Researcher: The target is the bacterial large ribosomal subunit protein uL30: MAGKLKITQVRSVIGRQKKQKLTIQALGIRRLHHTVVHNDTPQIRGMINKVRHLVEVEEINKGEIKKEK

The starting nanobody is: EVQLVESGGGVVQPGGSLRLSCAASGFDFSPHIMYWYRQAAGIERELIASIILFIFEYYVDSVKGRFTISRDNSENTMYLQMNSLRAEDTGLYYCASSPVGAGDVEEGITYWGQGTLVTVSS

The predicted pose of the binder on its target:
């Protein structure tokens, strides 16, 4: 697995369906504006789709190697 | 020392069953996504199942309905129950683990086991 996804919660879960709250919790996002990193997998993408309207997602390129840090 | 150790592989006839185990040591995997991958000869390793919490399970279509992933956080162990095995299920099975909600790529490191061999043949 080469790719990663950065996922940031940008909308509140207050007043949202239980499944959406559970999905945010399962992604490990602890608060509004919290950013987490996960492997780019079908499971993670499926979870993102359930909460697409609450999060912003940044794809980190597959196979890209940072040469300076 | 962080380790994942797979066990339960072996030789089984088509239609048979095996249960794989992945024991974690040196860390608590409770806050991790746990994965099963398999690799057949000459093919890239493929994700076949994963589990986060006790209710977020994923299966690739080719194993859906036949394989069941589970975890026992008190034993720091994950399982893969494989039923109705087919010849195409033959391969090296790896467990993997990564933290849920890592704050950056370096915190999101994936740990890999060394694999357990499953052979399905007549």
């Amino acid at each position: 697995m080469a790719g990663k996804l950065k996922i940031t919660q940008v909308r509140s879960v207050i007043g949202r369906q239980k499944k959406q709250k559970l999905t945010i919790q399962a992604l490990g996002i602890r608060r509004l504006h919290h950013t987490v990193v996960h492997n780019d997998t079908p499971q993670i993408r499926g979870m993102i789709n359930k909460v697409r309207h609450l999060v912003e997602v940044e794809e980190i390129n597959k196979g890209e190697i940072k040469k300076e840090k | 020392e962080v380790q994942l150790v797979e066990s339960g592989g072996g030789v089984v006839q088509p239609g048979g069953s095996l249960r794989l185990s992945c024991a974690a040591s040196g860390f608590d995997f409770s806050p991790h996504i746990m994965y099963w991958y398999r690799q057949a000869a000459g093919i890239e390793r493929e994700l076949i199942a994963s589990i986060i919490l006790f209710i977020f399970e994923y299966y690739v279509d080719s194993v859906k309905g036949r394989f069941t992933i589970s975890r026992d956080n008190s034993e720091n162990t994950m399982y893969l129950q494989m039923n109705s095995l087919r010849a195409e299920d033959t391969g090296l099975y790896y467990c993997a683990s990564s933290p849920v909600g890592a704050g950056d790529v370096e915190e999101g490191i994936t740990y890999w086991g060394q694999g357990t061999l499953v052979t399905v043949s007549s």

Modeller: Nothing here is measured; all structures and outcomes are computed predictions.

Researcher: Numbering sequentially along each chain, take I to R at binder position 33, in CDR1, where the start has no reliably modelled contacts. Is predicted binding better, or not?

Modeller: Not. It's worse. Neither version docks convincingly, so contacts can't explain why. The start remains the parent sequence, our best so far.

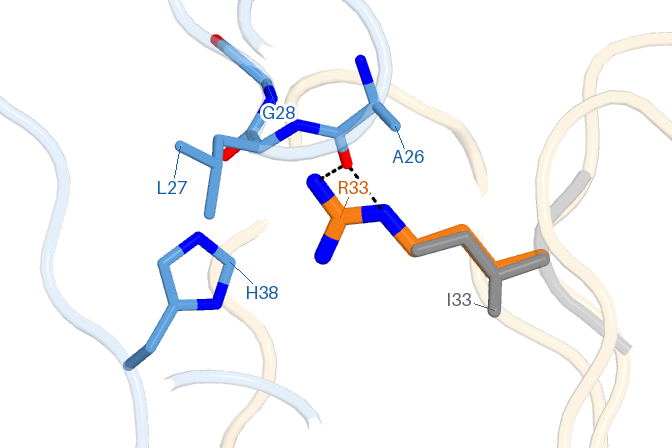
I to R at position 33 near target A26, L27, G28 and H38, with the old binder overlaid on the new pose (old side chain gray, new orange, target blue). Only one of the repeated predictions is pictured each time, with dashes for its possible hydrogen bonds; only those that persist from model to model count as bonds in the text.

Researcher: G to E at position 103 changes a CDR3 residue with no dependable contacts either. Is that predicted to be favourable or unfavourable?

Modeller: Favourable, and this becomes the parent sequence. A defined complex appears, with E103 lying against target H34 and hydrogen bonding to it. Glutamate probably supplies an anchor that glycine cannot.

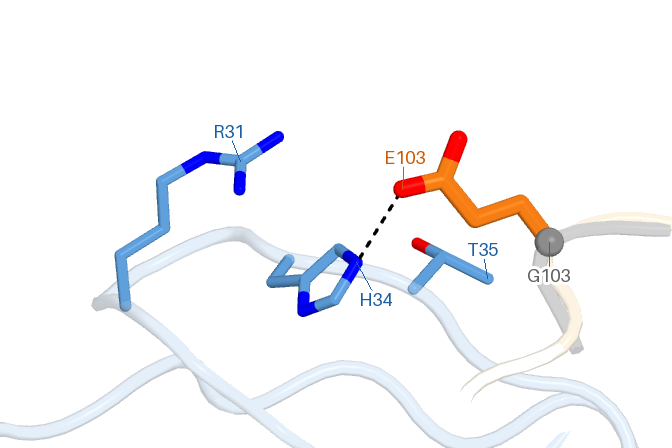
G to E at position 103, with target R31, H34 and T35.

Researcher: In CDR2, S50 hydrogen bonds to target Q43. Does S to F at position 50 give a poorer predicted binder?

Modeller: Yes, far poorer, with no reliable docking. The ring cannot make serine's hydrogen bond and probably crowds the site.

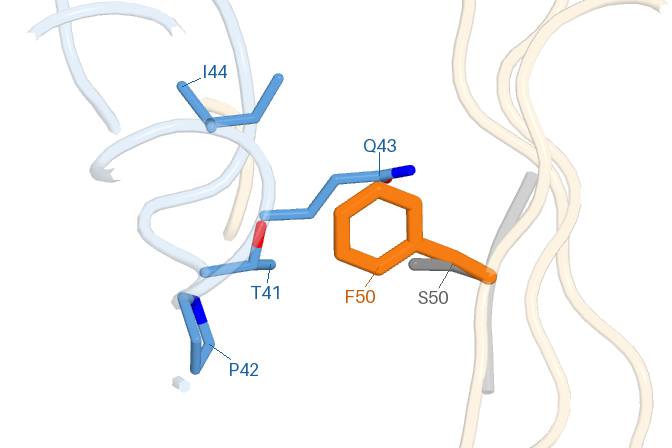
S to F at position 50, overlaid on the parent's pose, with target T41 to I44.

Researcher: In CDR3, S98 only grazes target N39. How would you characterise S to G at position 98?

Modeller: Impaired predicted binding, and an uncertain placement. So little contact is at stake that extra loop flexibility may be the cause.

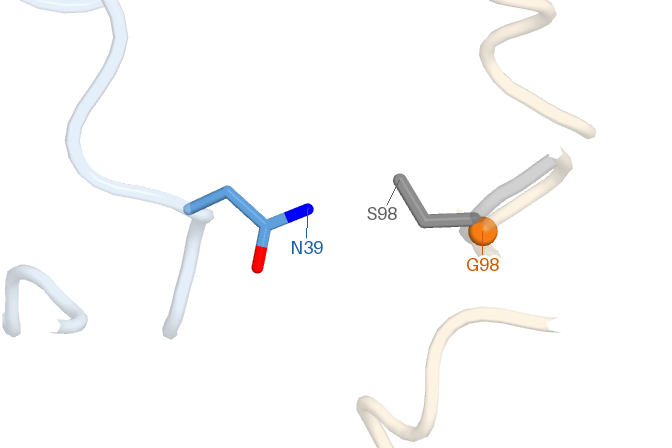
S to G at position 98, with target N39.

Researcher: T110, also in CDR3, hydrogen bonds to target N39. Is modelled binding better after T to D at position 110?

Modeller: Not better; about unchanged, so the parent sequence stays. D110 keeps that bond, meets target M1 and forms a salt bridge with target K4, while binder S98 gains a hydrogen bond to N39. The cost of stripping water from the charges may offset these gains.

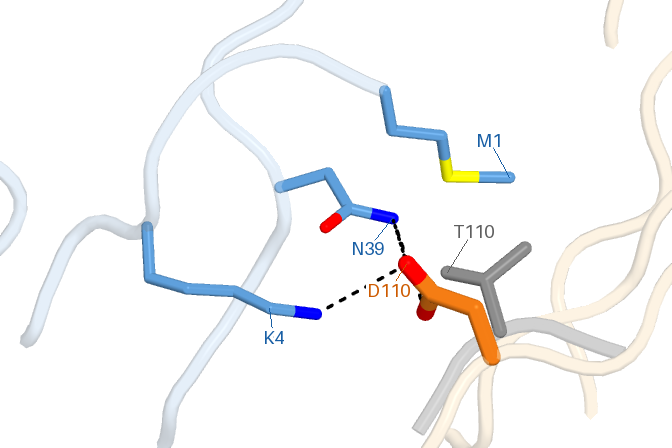
T to D at position 110, with target M1, K4 and N39.

Researcher: A102 in CDR3 makes a backbone-to-backbone hydrogen bond with target V37. Is A to L at position 102 favourable or unfavourable?

Modeller: Strongly unfavourable in the prediction, which loses its defined complex. Leucine's bulk may keep the loop from lying along the target strand.

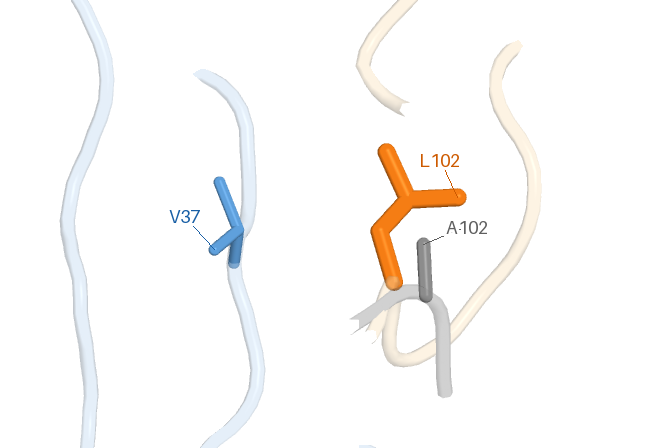
A to L at position 102, with target V37.

Researcher: Nearby, V100 rests against target H38. Is the candidate with V to Y at position 100 a poorer binder?

Modeller: Yes, it is predicted to be poorer, with no clear docking. Tyrosine is probably too large for the space valine fills.

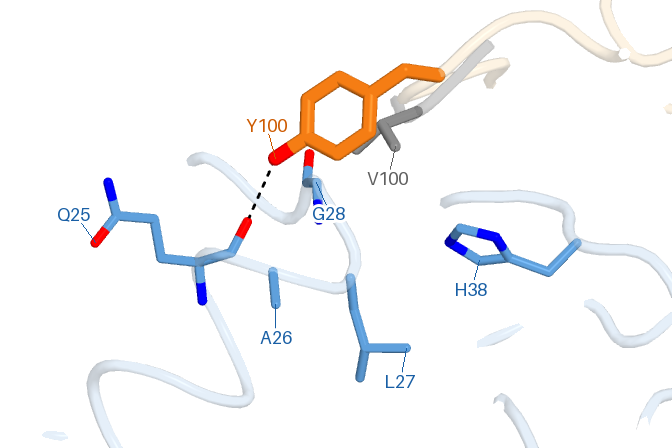
V to Y at position 100, with target Q25 to G28 and H38.

Researcher: Binder Y35, in CDR1, and T110 hydrogen bond to target N39, and S50 to target Q43. Characterise Y to E at position 35, S to N at position 50 and T to Q at position 110 together.

Modeller: Impaired computed binding, without a trustworthy pose. All three replacements are polar, but their reach may not match their partners. No single mutation can take the blame here.

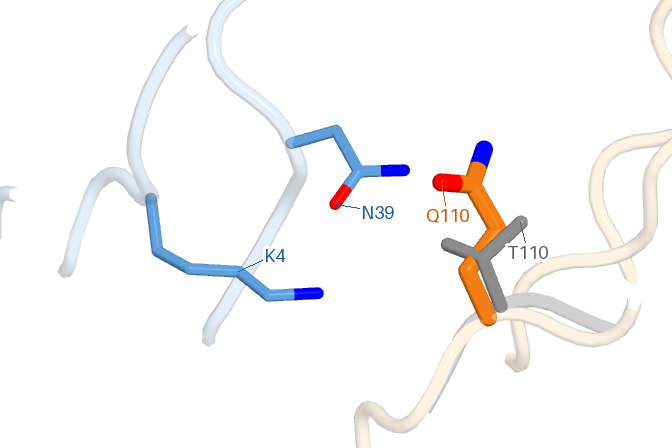
T to Q at position 110, with target K4 and N39.

Researcher: G101 skims target L27, G28 and V36, D104 brushes target V37, and T110 bonds to target N39. Is binding better with G to L at position 101, D to V at position 104 and T to Y at position 110?

Modeller: No, it's predicted to be far worse, and the docking becomes unclear. Added bulk may push CDR3 off the target, though the three effects can't be separated.

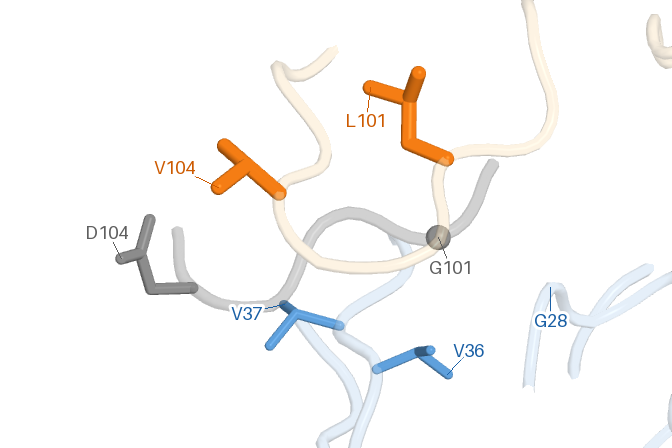
G to L at position 101 and D to V at position 104, with target G28, V36 and V37.

Researcher: E57 in CDR2 grazes target Q43; in CDR3, the G108 backbone hydrogen bonds to target K4, and T110 to target N39. Is combining E to T at position 57, G to V at position 108 and T to D at position 110 favourable or unfavourable?

Modeller: Favourable as modelled, and all three carry forward. T57 still grazes Q43, D110 bonds to N39, and V108 sits against target K4 and V37. Binder S98 gains a bond to N39 and V105 reaches target I60, while Y35 loses its N39 bond and L47 leaves target T41. Valine's packing is a plausible contributor, since D110 alone looks neutral, but it isn't isolated.

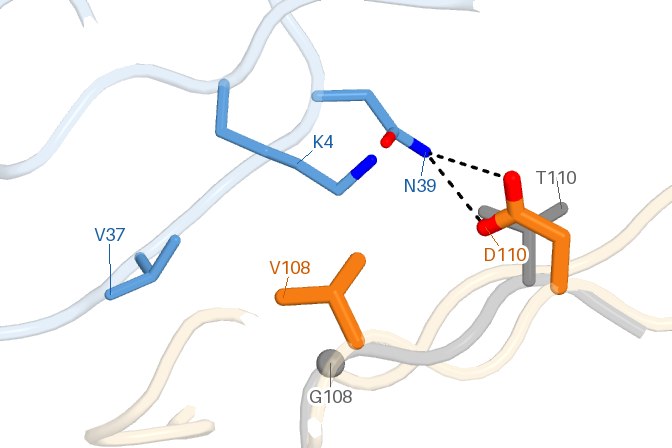
G to V at position 108 and T to D at position 110, with target K4, V37 and N39.

Researcher: P31 in CDR1 has no lasting target contact. Does P to R at position 31 make a poorer binder?

Modeller: No, a better predicted binder, and the new parent sequence. R31 has no lasting contact either, and binder S98 loses its bond to target N39, so the contacts don't explain the gain.

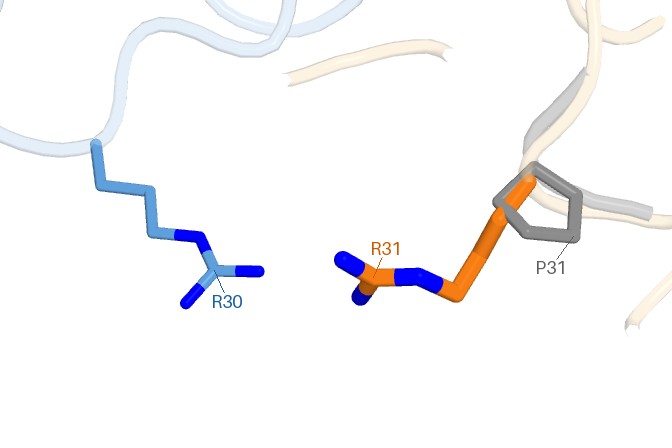
P to R at position 31, with target R30.

Researcher: I52 in CDR2 contacts target A26, Q43 and M47, and V105 in CDR3 contacts target K4, I60 and I65. Characterise I to E at position 52 with V to N at position 105.

Modeller: Severely impaired predicted binding, with no settled pose. Both mutations put polar groups against largely nonpolar surfaces. Burying glutamate could be especially costly, though it isn't tested alone.

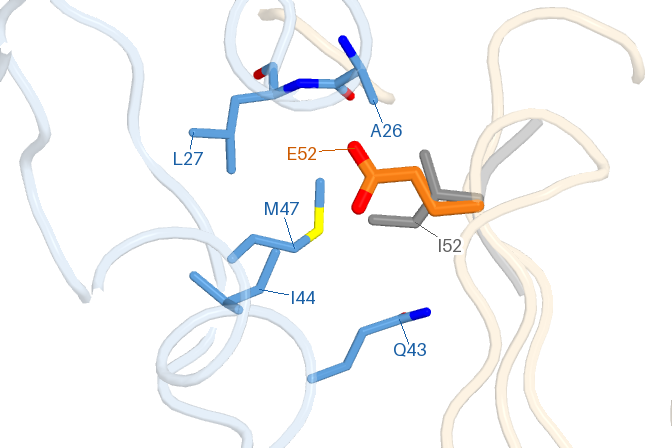
I to E at position 52, overlaid on the parent's pose, with target A26, L27, Q43, I44 and M47.

Researcher: V105 has those same contacts, and S98 lightly touches target N39. Is binding better after S to I at position 98 and V to Y at position 105?

Modeller: No, it's computed to be far worse, and placement is unreliable. Either larger side chain could disturb the fit of CDR3.

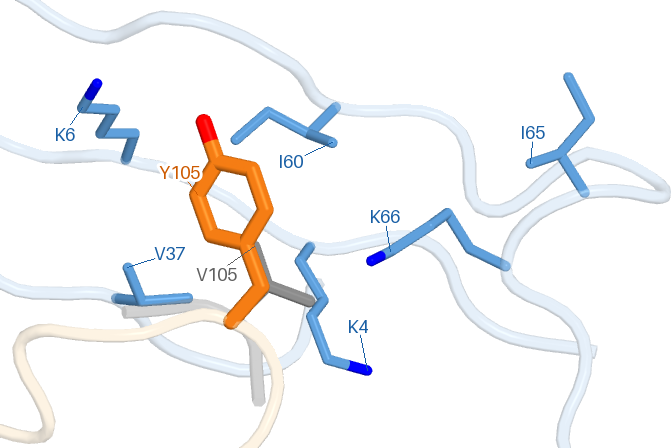
V to Y at position 105, with target K4, V37, I60 and I65.

Researcher: S50 still hydrogen bonds to target Q43. Is S to N at position 50, by itself, favourable or unfavourable?

Modeller: Unfavourable in the prediction, although N50 keeps the bond and adds packing against Q43. With the phenylalanine result, this suggests a tight site where small size matters.

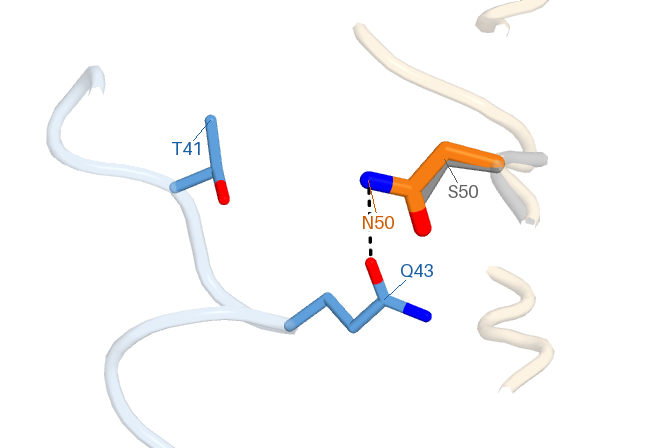
S to N at position 50, with target T41 and Q43.

Researcher: Binder R31 and I109 lack consistent target contacts, and D104 brushes target V37. Do R to K at position 31, D to S at position 104 and I to R at position 109 give a poorer binder?

Modeller: No, a roughly equivalent one as modelled, so the parent sequence stays. The new residues engage just as little, which may explain the tolerance, though binder S50 adds a backbone hydrogen bond with target Q43.

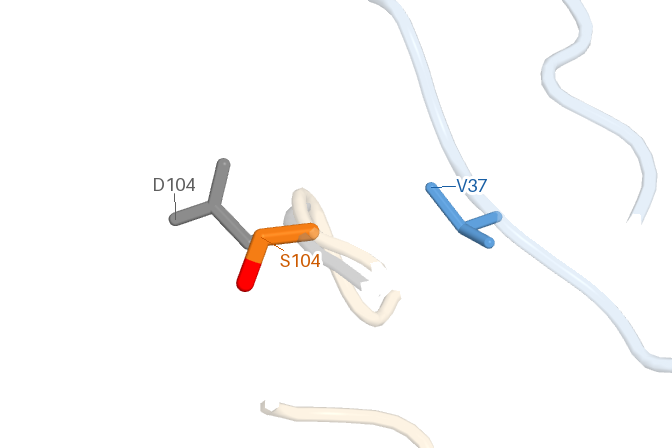
D to S at position 104, with target V37.

Researcher: I55 in CDR2 just reaches target L22, while V105 lies against target K4, I60 and I65. Characterise I to G at position 55 with V to T at position 105.

Modeller: Improved predicted binding; both carry forward. T105 keeps K4 and I60. Binder F54 now settles onto target L22, Q25 and A26, while I52 gives up A26. Glycine may let CDR2 bring that ring onto the helix, and threonine preserves valine's branched shape, but neither can be credited alone.

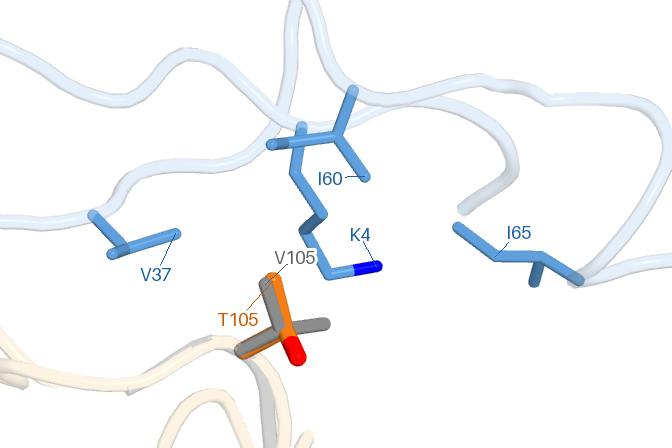
V to T at position 105, with target K4, V37, I60 and I65.

Researcher: L53 in CDR2 contacts target A26, A102 pairs with the target V37 backbone, and D110 touches target M1 and bonds to N39. Is binding better with L to Y at position 53, A to V at position 102 and D to V at position 110?

Modeller: No, it's predicted to be worse. Y53 and V102 retain their contacts, but V110 only grazes N39. Binder V108 gains target H38, and T105 loses target I60. The missing hydrogen bond may matter, though the other mutations could contribute.

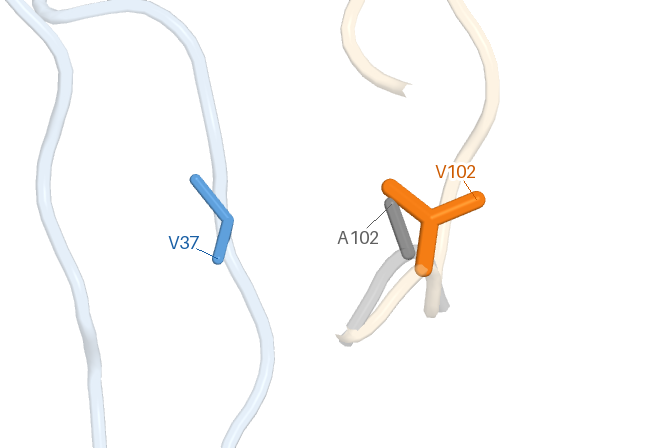
A to V at position 102, with target V37.

Researcher: Y58 in CDR2 lies against target P42 and Q43. Is the candidate with Y to D at position 58 a poorer binder?

Modeller: Yes, far poorer in the prediction, with no dependable pose. A short, charged side chain probably cannot replace the ring's broad packing surface.

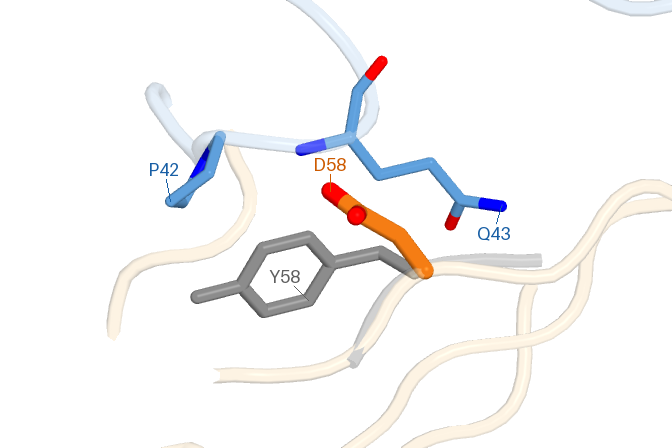
Y to D at position 58, overlaid on the parent's pose, with target P42 and Q43.

Researcher: Which candidate ranks best overall?

Modeller: The one carrying R31, G55, T57, E103, T105, V108 and D110. It has a confidently modelled interface and is predicted to bind far better than the start: EVQLVESGGGVVQPGGSLRLSCAASGFDFSRHIMYWYRQAAGIERELIASIILFGFTYYVDSVKGRFTISRDNSENTMYLQMNSLRAEDTGLYYCASSPVGAEDTEEVIDYWGQGTLVTVSS

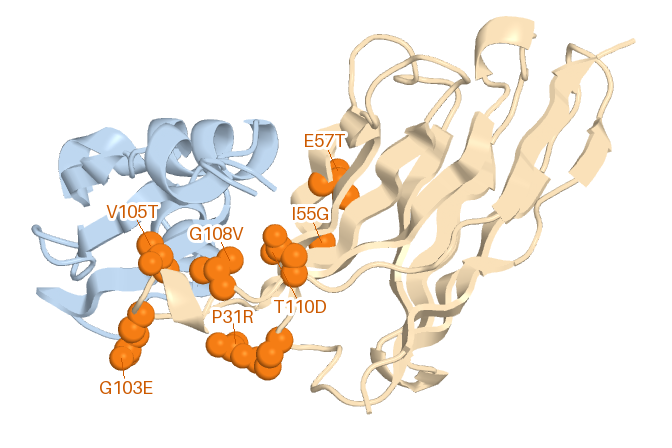
The whole final complex, with the target pale blue, the binder pale orange and side chains that differ from the start as orange spheres.

Researcher: What does this target want from a binder?

Modeller: On the target's helices, the predictions favour hydrophobic and aromatic CDR2 side chains: I52 against Q43 and M47, L53, F54 and F56 over the stretch from L22 to A26, and Y58 on P42 and Q43. Small, polar serine suits binder position 50, and glycine at 55 may help the loop fit.

Along the target's strands, they favour mostly compact CDR3 residues: V100 against H38, A102 pairing with the V37 backbone, and branched T105 and V108 against K4. Binder E103 and D110 supply hydrogen bonds to target H34 and N39, with the clearer evidence for glutamate. Binder Y35 and framework Y37 and W112 gather around target M1.

The predictions disfavour extra bulk at binder positions 50, 100 and 102, arginine at 33, glycine at 98 and aspartate at 58. Combined mutations also caution, less directly, against charge at 52 and large side chains at 101 or 105.